Scientist: What surface of the target, a YbjN domain-containing protein, does this 66-residue minibinder cover?

The target sequence is MPLLSTLVPLHPTGNDERQPNSMRVREQEYSAQDDAGPVDMLAALFDARGWPCEIVSEDEVTGEVQGSWAKYQIRAIWRGEDNVLQLLCLPDIRVASHKRGEAYELLSLVNEQMWLGHFDIWSNGDVLLYRHGALLGDDGMLSLMQAQALVETAIDECDRFYPAFQFVLWGDKTPKAALESAMVDAAGEA

The starting binder is DENLKLIENQKEYYEKNPDEMPPPFKELFEIFDEYEETGDEDIYDELYEKAAEVMEEVVKIKRRNR

Here is the predicted structure of the unmutated complex.
């Protein structure tokens, strides 16, 4: 039924491999697809995209993707008891302690603009990230189209708001000014 | 230092993937190279200002291409 090498998310990650996915044996590909949970589906997506990928556990996968501004780390954490898939996208931004108050204000303004997911600052390491919790159906399955939508949305929101965060964190813009600069309307250029 | 490393990583990426590079990055990387060669703190300030301009310009380009 499924024909090909894109079906098996079996790559150990954190090594120097350049996505050897084309070497998958057909029988294993067939079996793995029938049993794939959200972690395996996301690993398959990352492999198909050529993104370096590590299956951390049965319940966690990471990927590395080039965004518009930086290399982003994607983490997906599966909590099967509740059918919740937590998707994280880390755009490699840290928040200096003296900027924390302004960063919190900017978070609020940015999150007001968003339909799916939100930005967060985690106190462990003062790391800025995108976070989205997706509640899956009773079967705990994630389709390829859903996986693509979740991952692409996370990347797109990081691409969209990364400048606003850096205008505050690296620059000296106020949160409102930073958001205005990052939300430049393309119509103004025609 | 961390911001310089970020710019350096982007430069390496676009050297390997030149067709993906938005045009405003070219000038940013030229200023980066000048800073690395001279260590001049005035050029560091110029690099920061150009990075902000590049981000604004690339946002505009991406919106036009949507």
């Amino acid at each position: 039924m499924p024909l090909l090498s894109t079906l098996v998310p079996l790559h150990p990650t954190g090594n120097d491999e350049r996505q050897p996915n084309s070497m998958r044996v057909r029988e294993q590909e067939y079996s793995a697809q029938d049993d794939a949970g959200p972690v395996d589906m996301l690993a398959a997506l990352f492999d198909a995209r050529g993104w370096p990928c590590e299956i951390v556990s049965e319940d966690e996968v990471t990927g590395e993707v080039q965004g518009s501004w930086a290399k982003y780390q994607i983490r997906a954490i599966w909590r099967g008891e509740d059918n919740v898939l937590q998707l994280l996208c880390l755009p490699d931004i840290r928040v200096a302690s003296h900027k924390r108050g302004e960063a919190y204000e900017l978070l609020s303004l940015v999150n007001e603009q968003m339909w799916l997911g939100h930005f967060d600052i985690w106190s462990n390491g003062d790391v800025l990230l995108y976070r989205h919790g997706a509640l899956l159906g009773d079967d705990g399955m994630l389709s390829l189209m859903q996986a693509q939508a979740l991952v692409e949305t996370a990347i797109d929101e990081c691409d969209r708001f990364y400048p606003a965060f850096q205008f505050v964190l690296w620059g000296d813009k106020t949160p409102k000014a930073a958001l205005e600069s990052a939300m430049v309307d393309a119509a103004g250029e025609a | 230092d961390e911001n310089l490393k970020l710019i350096e990583n982007q430069k390496e990426y676009y050297e390997k993937n030149p067709d993906e590079m938005p045009p405003p990055f070219k000038e940013l990387f030229e200023i980066f190279d000048e800073y690395e060669e001279t260590g001049d703190e005035d050029i560091y300030d110029e690099l920061y200002e150009k990075a902000a301009e590049v981000m604004e310009e690339v946002v505009k380009i991406k919106r036009r291409n949507r």

Colleague: It covers a patch of helix, strand and loop where aromatic side chains lie among polar and charged ones, mainly using its first and third helices. The structures and binding changes are all computed from modelled interfaces, not measured.

Scientist: What does p.Pro24Val do in the binder's second helix?

Colleague: Pro24 has no stable contact with the target, yet the edit is predicted to impair binding. The design cannot be placed reliably on the target, so contacts offer no explanation. Proline may help set the local backbone shape. The starting binder remains the parent, the design on which edits are made.

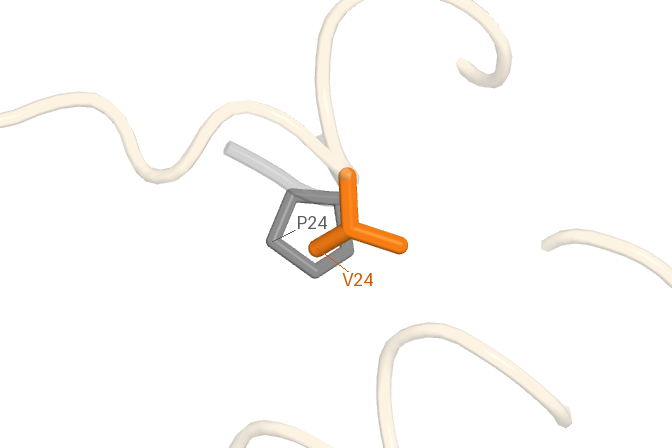
The p.Pro24Val design is laid onto the parent's pose, old side chain gray and new orange, with no target residue (blue in close-ups) near enough to draw. The close-ups each come from a single predicted structure, whose polar contacts are dashed; only those that persist from model to model count as bonds in the text.

Scientist: And p.Arg64Ser, in the third helix?

Colleague: Arg64 also lacks a steady partner. Predicted affinity is about the same, so the parent stays. The arginine seems dispensable, although the serine design's pose is uncertain.

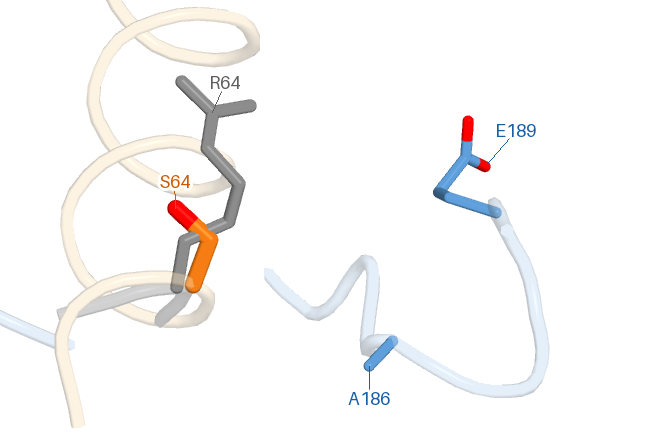
The p.Arg64Ser edit is shown with target Ala186 and Glu189.

Scientist: What about p.Leu6Phe, in the first helix?

Colleague: Leu6 rests against target Asp92. This edit is expected to enhance affinity and is carried forward. Phenylalanine meets target Trp69, Tyr162 and Trp170, probably better company for a nonpolar side chain than a carboxylate. Binder Lys5 gains a salt bridge to Asp92, while the binder's Gln10 switches its hydrogen bond from target Gln66 to the Ser68 backbone.

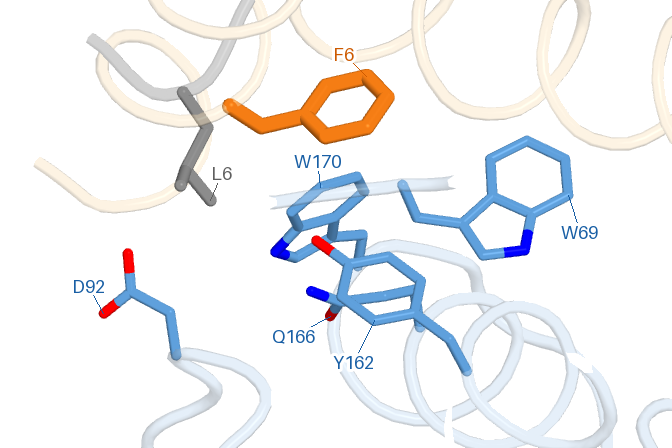
The p.Leu6Phe edit appears among target Trp69, Asp92, Tyr162, Gln166 and Trp170.

Scientist: How does p.Arg63Met fare, near the end of the third helix?

Colleague: Arg63 hydrogen-bonds to the backbone of target Val184 and lies against Val184 and Ala186. The design is expected to be a weaker binder than the parent and is set aside. No dependable pose emerges, but methionine's side chain cannot donate that hydrogen bond, a plausible cost.

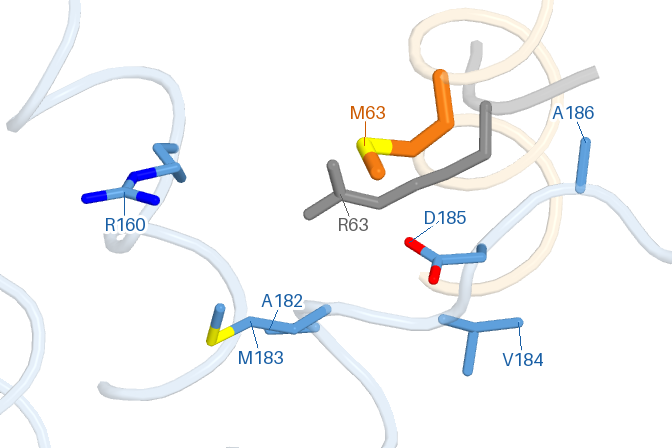
The p.Arg63Met edit is drawn with target Arg160 and Ala182 through Ala186.

Scientist: And p.Arg63Ile at the same position?

Colleague: Replacing that same arginine, with its hold on target Val184 and Ala186, is predicted to impair binding severely, so Arg63 stays. Again the placement is uncertain. Isoleucine also lacks a side-chain donor, and its shorter, branched shape may suit the site even less than flexible methionine.

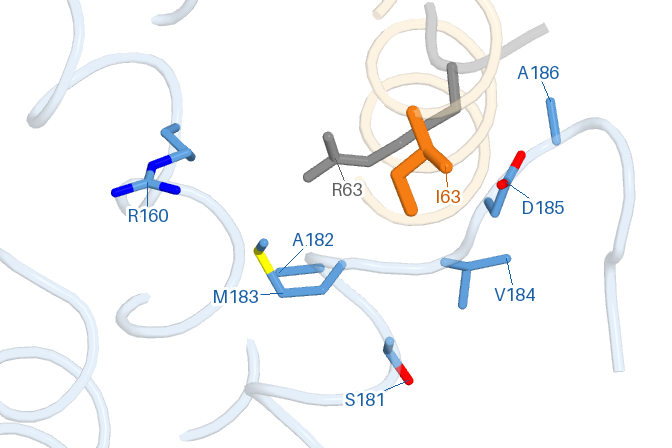
The p.Arg63Ile design is laid onto the parent's pose beside target Arg160 and Ser181 through Ala186.

Scientist: What happens next door with p.Lys62Asn?

Colleague: Lys62 leans on target Trp69. The edit is expected to leave affinity essentially unchanged and is not kept. Asparagine makes no lasting contact, suggesting that the lysine's packing contributes little.

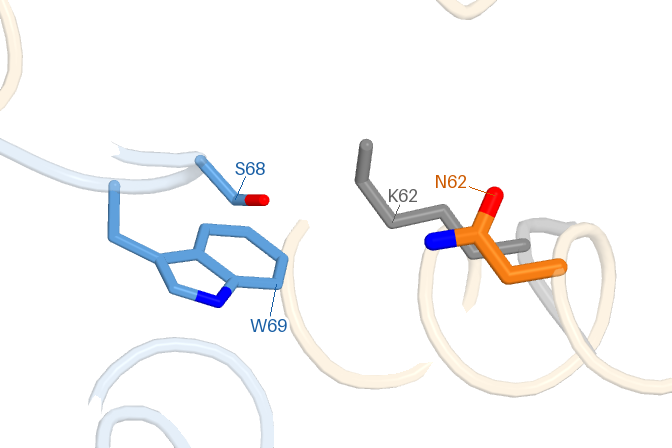
The p.Lys62Asn edit is shown beside target Ser68 and Trp69.

Scientist: And p.Lys60Arg, also in the third helix?

Colleague: Lys60 has no regular partner on the target. Binding is predicted to be much the same, and the parent stands. Arginine finds no partner either, although binder Lys62 trades packing on target Trp69 for a hydrogen bond to Ser68. Keeping the charge at an unengaged position probably changes little.

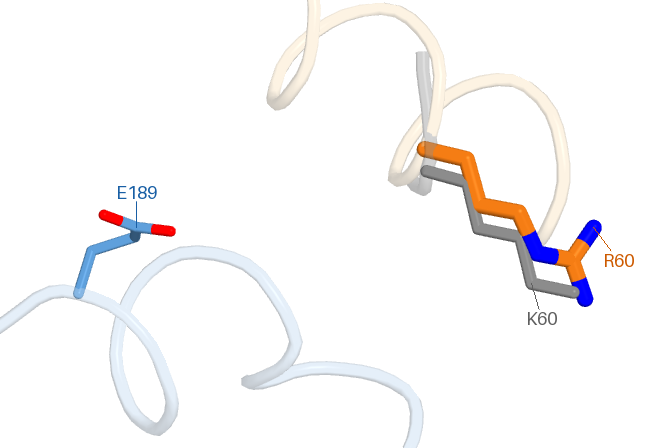
The p.Lys60Arg edit appears with target Glu189.

Scientist: What does p.Asn3Met do at the start of the first helix?

Colleague: Asn3 only grazes target Trp170. This design is expected to be a much stronger binder and becomes the parent. Methionine settles against Trp170, and its flexible, nonpolar chain probably covers the indole ring better than a short amide can. Elsewhere, binder Lys5 and Lys62 gain hydrogen bonds to the target backbone at Asp92 and Ser68, respectively.

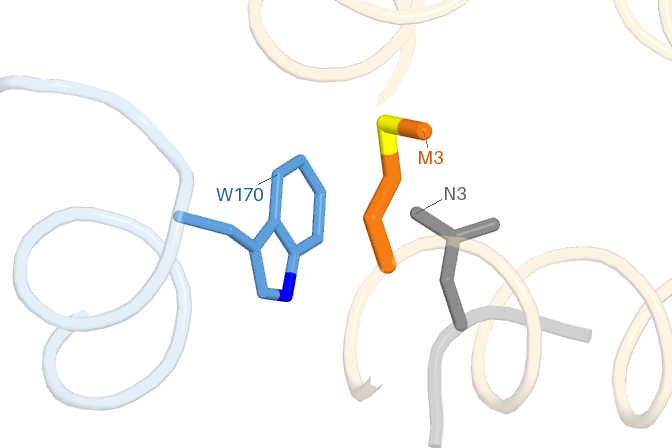
The p.Asn3Met edit is drawn beside target Trp170.

Scientist: How about p.Ala52Lys, in the third helix?

Colleague: Ala52 just brushes target Phe167, Trp170 and Gly171. The edit is predicted to improve binding and is retained. Lysine lies along target Trp170, Gly171 and Asp172 and forms a salt bridge with the aspartate. Its length likely supplies packing while bringing a positive charge to the loop's acidic side chain. Binder Asn9 also gains a hydrogen bond to target Asp92.

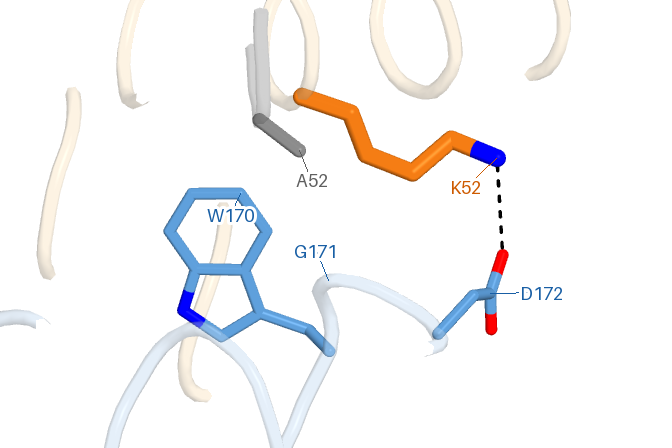
The p.Ala52Lys edit is shown with target Trp170, Gly171 and Asp172.

Scientist: What comes of combining p.Met3His/p.Met55Asn?

Colleague: Met3 touches target Trp170, while Met55, in the third helix, nestles among target Trp69, Tyr162, Pro163, Gln166, Phe167 and Trp170. The pair is expected to reduce affinity sharply and is dropped. The binder shifts, His3 has no steady contact, and Asn55 keeps only target Gln166, to which it hydrogen-bonds. Lost nonpolar packing is the likely cause, but neither edit can be blamed alone.

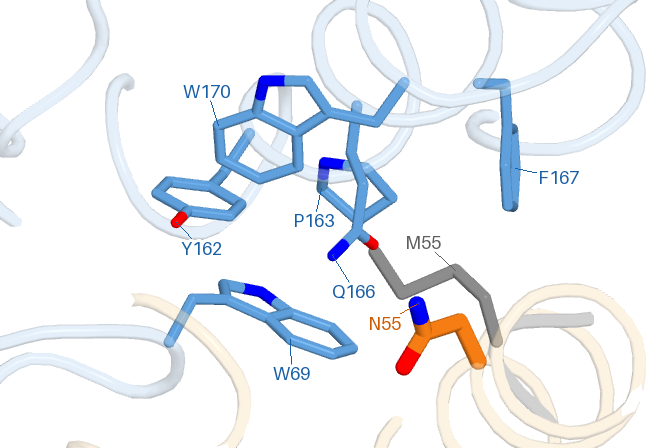
The p.Met55Asn edit appears with target Trp69, Tyr162, Pro163, Gln166, Phe167 and Trp170.

Scientist: And p.Glu2Tyr, in the first helix?

Colleague: Glu2 contacts target Arg94 and hydrogen-bonds to its backbone. Little change in affinity is predicted, so glutamate stays. Tyrosine bonds to the backbone of target Ala96 and touches Leu169 and Trp170, but binder Lys5 loses its packing and backbone hydrogen bond with target Asp92. The gains and losses may cancel.

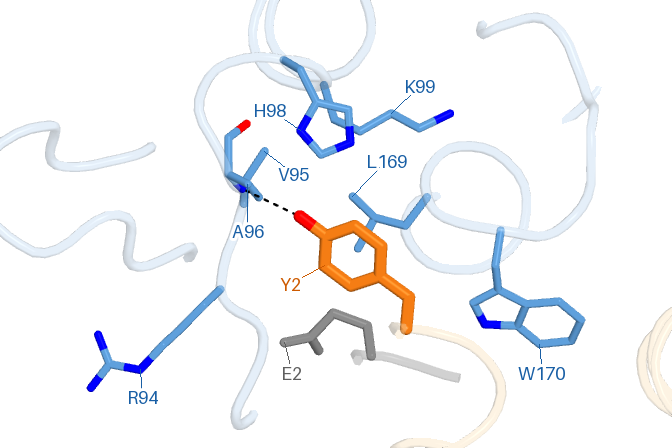
The p.Glu2Tyr edit is shown with target residues including Arg94, Ala96, Leu169 and Trp170.

Scientist: What about p.Phe6Val/p.Met55Leu?

Colleague: Phe6 and Met55 both touch target Trp69, Tyr162 and Trp170, and Met55 also reaches Pro163, Gln166 and Phe167. Together the edits are expected to enhance affinity, and both pass into the parent. Val6 meets target Tyr162, Gln166 and Trp170, while Leu55 sits against Trp69, Phe167 and Trp170. Binder Glu2 moves from target Arg94 to Gln166 and Trp170. These compact, nonpolar side chains may fit the aromatic patch better as a pair, though their separate effects are unknown.

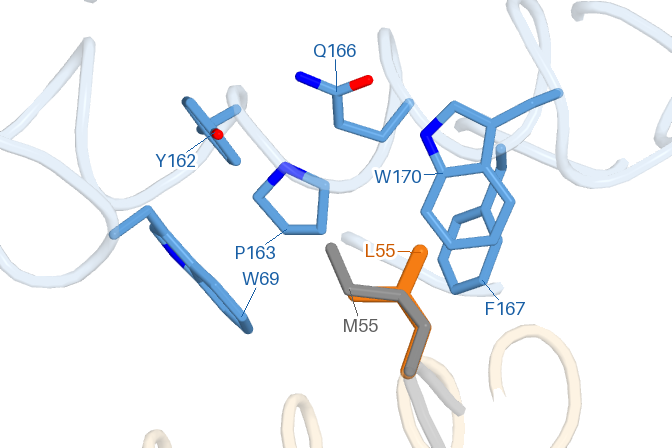
The p.Met55Leu edit is drawn among target Trp69, Tyr162, Pro163, Gln166, Phe167 and Trp170.

Scientist: How does p.Tyr48Lys fare in the third helix?

Colleague: Tyr48 hydrogen-bonds to target Asp172 and the Trp170 backbone. The design is expected to bind about as well as the parent, which stays. Lysine forms a salt bridge with Asp172, apparently an even exchange of polar interactions.

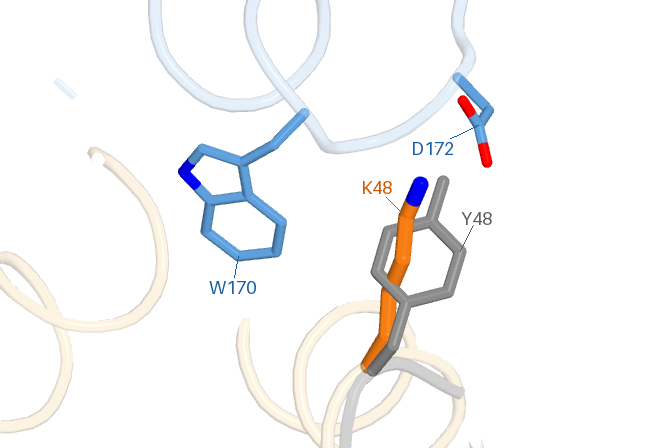
The p.Tyr48Lys edit appears beside target Trp170 and Asp172.

Scientist: What does p.Glu2Gln do?

Colleague: In this parent, Glu2 hydrogen-bonds to target Gln166 and rests against it and Trp170. Predicted binding hardly moves, and the edit is not adopted. Glutamine touches target Ile93, Gln166 and Trp170 and bonds to the Arg94 backbone, while binder Lys5 loses its bond to the target's Asp92 backbone. As with tyrosine, contacts seem to rearrange without net benefit.

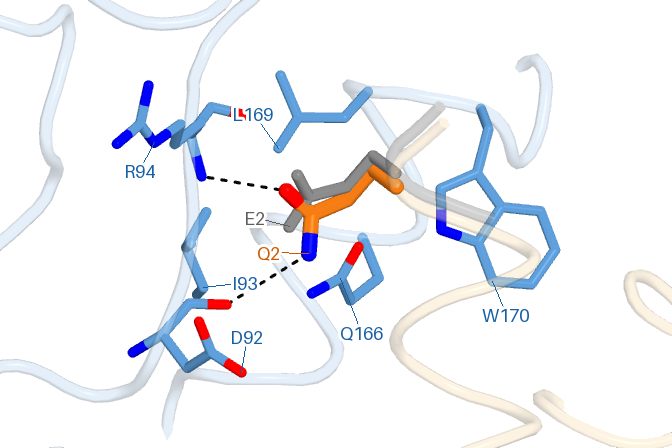
The p.Glu2Gln edit is shown with target Asp92, Ile93, Arg94, Gln166, Leu169 and Trp170.

Scientist: And p.Met3Ser/p.Arg63Tyr?

Colleague: Met3 lies on target Trp170. Arg63 now hydrogen-bonds to the backbone of target Ala182 and touches Val184 and Asp185. The combination is predicted to impair binding greatly, so the parent is kept. There is no trustworthy pose to inspect. Serine probably covers little of the tryptophan, and tyrosine may not reproduce arginine's backbone bond. Both ideas fit the other designs at these positions, but this one cannot separate them.

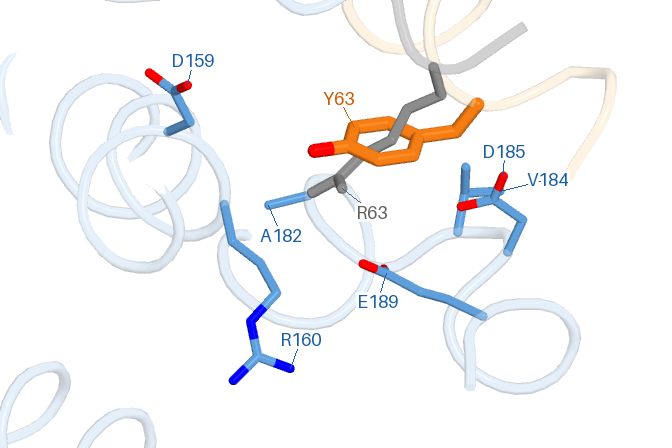
The p.Arg63Tyr edit appears with target residues including Arg160, Ala182, Val184 and Asp185.

Scientist: What happens with p.Lys52Tyr?

Colleague: Lys52 runs along target Trp170, Gly171 and Asp172, pairing with the aspartate's charge. A much weaker binder is expected, and lysine stays. Tyrosine touches target Phe167 and Gly171 but makes no salt bridge, and binder Glu2 loses its contacts with target Gln166 and Trp170. A bulky neutral ring seems a poor substitute for a flexible cation here.

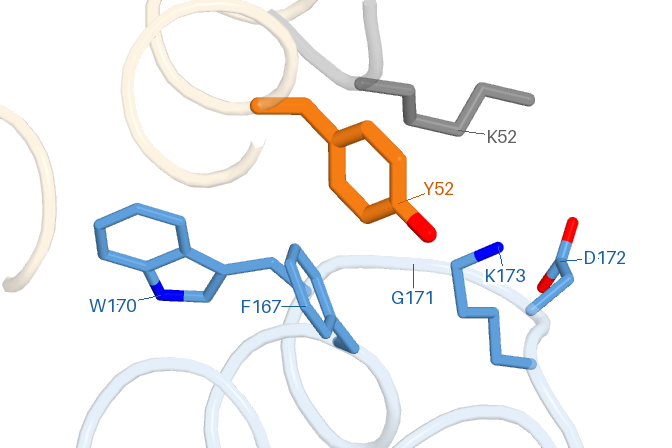
The p.Lys52Tyr edit is drawn with target Phe167 and Trp170 through Lys173.

Scientist: Which design comes out best overall?

Colleague: The one carrying p.Asn3Met/p.Leu6Val/p.Ala52Lys/p.Met55Leu relative to the start. It is expected to be a far stronger binder than the starting design, and its interface is predicted with confidence.

Its sequence is DEMLKVIENQKEYYEKNPDEMPPPFKELFEIFDEYEETGDEDIYDELYEKAKEVLEEVVKIKRRNR

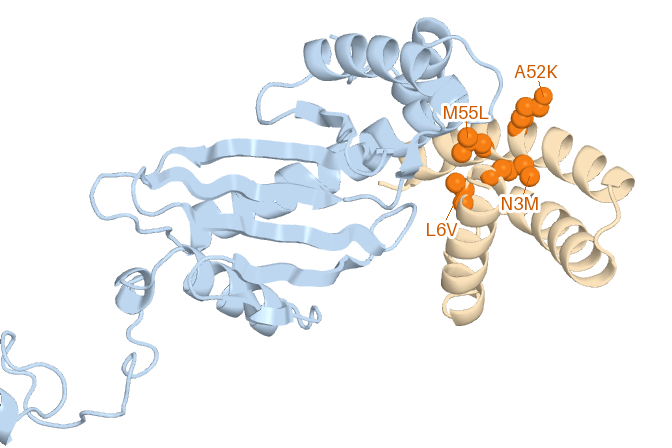
The whole complex shows the target in pale blue and the binder in pale orange, with side chains that differ from the start as orange spheres.

Scientist: So what does this target want from a binder?

Colleague: The predictions favor nonpolar side chains over the target's Trp69, Tyr162, Phe167 and Trp170. On the binder, that means methionine at position 3 and the pairing of valine at 6 with leucine at 55, alongside Ala51, Val58 and Val59. Around that patch, they favor lysine at 52 to meet target Asp172 and arginine at 63 to reach the target backbone near Ala182 and Val184. Binder Lys5, Asn9 and Gln10 add polar contacts, though no edit tests them.

Binder positions 2, 48, 60, 62 and 64 tolerate the replacements tried, with no predicted gain. The predictions argue against tyrosine at 52, uncharged replacements for Arg63, valine in place of Pro24, and combinations that put polar residues at 3 or 55, where the target presents its aromatic rings.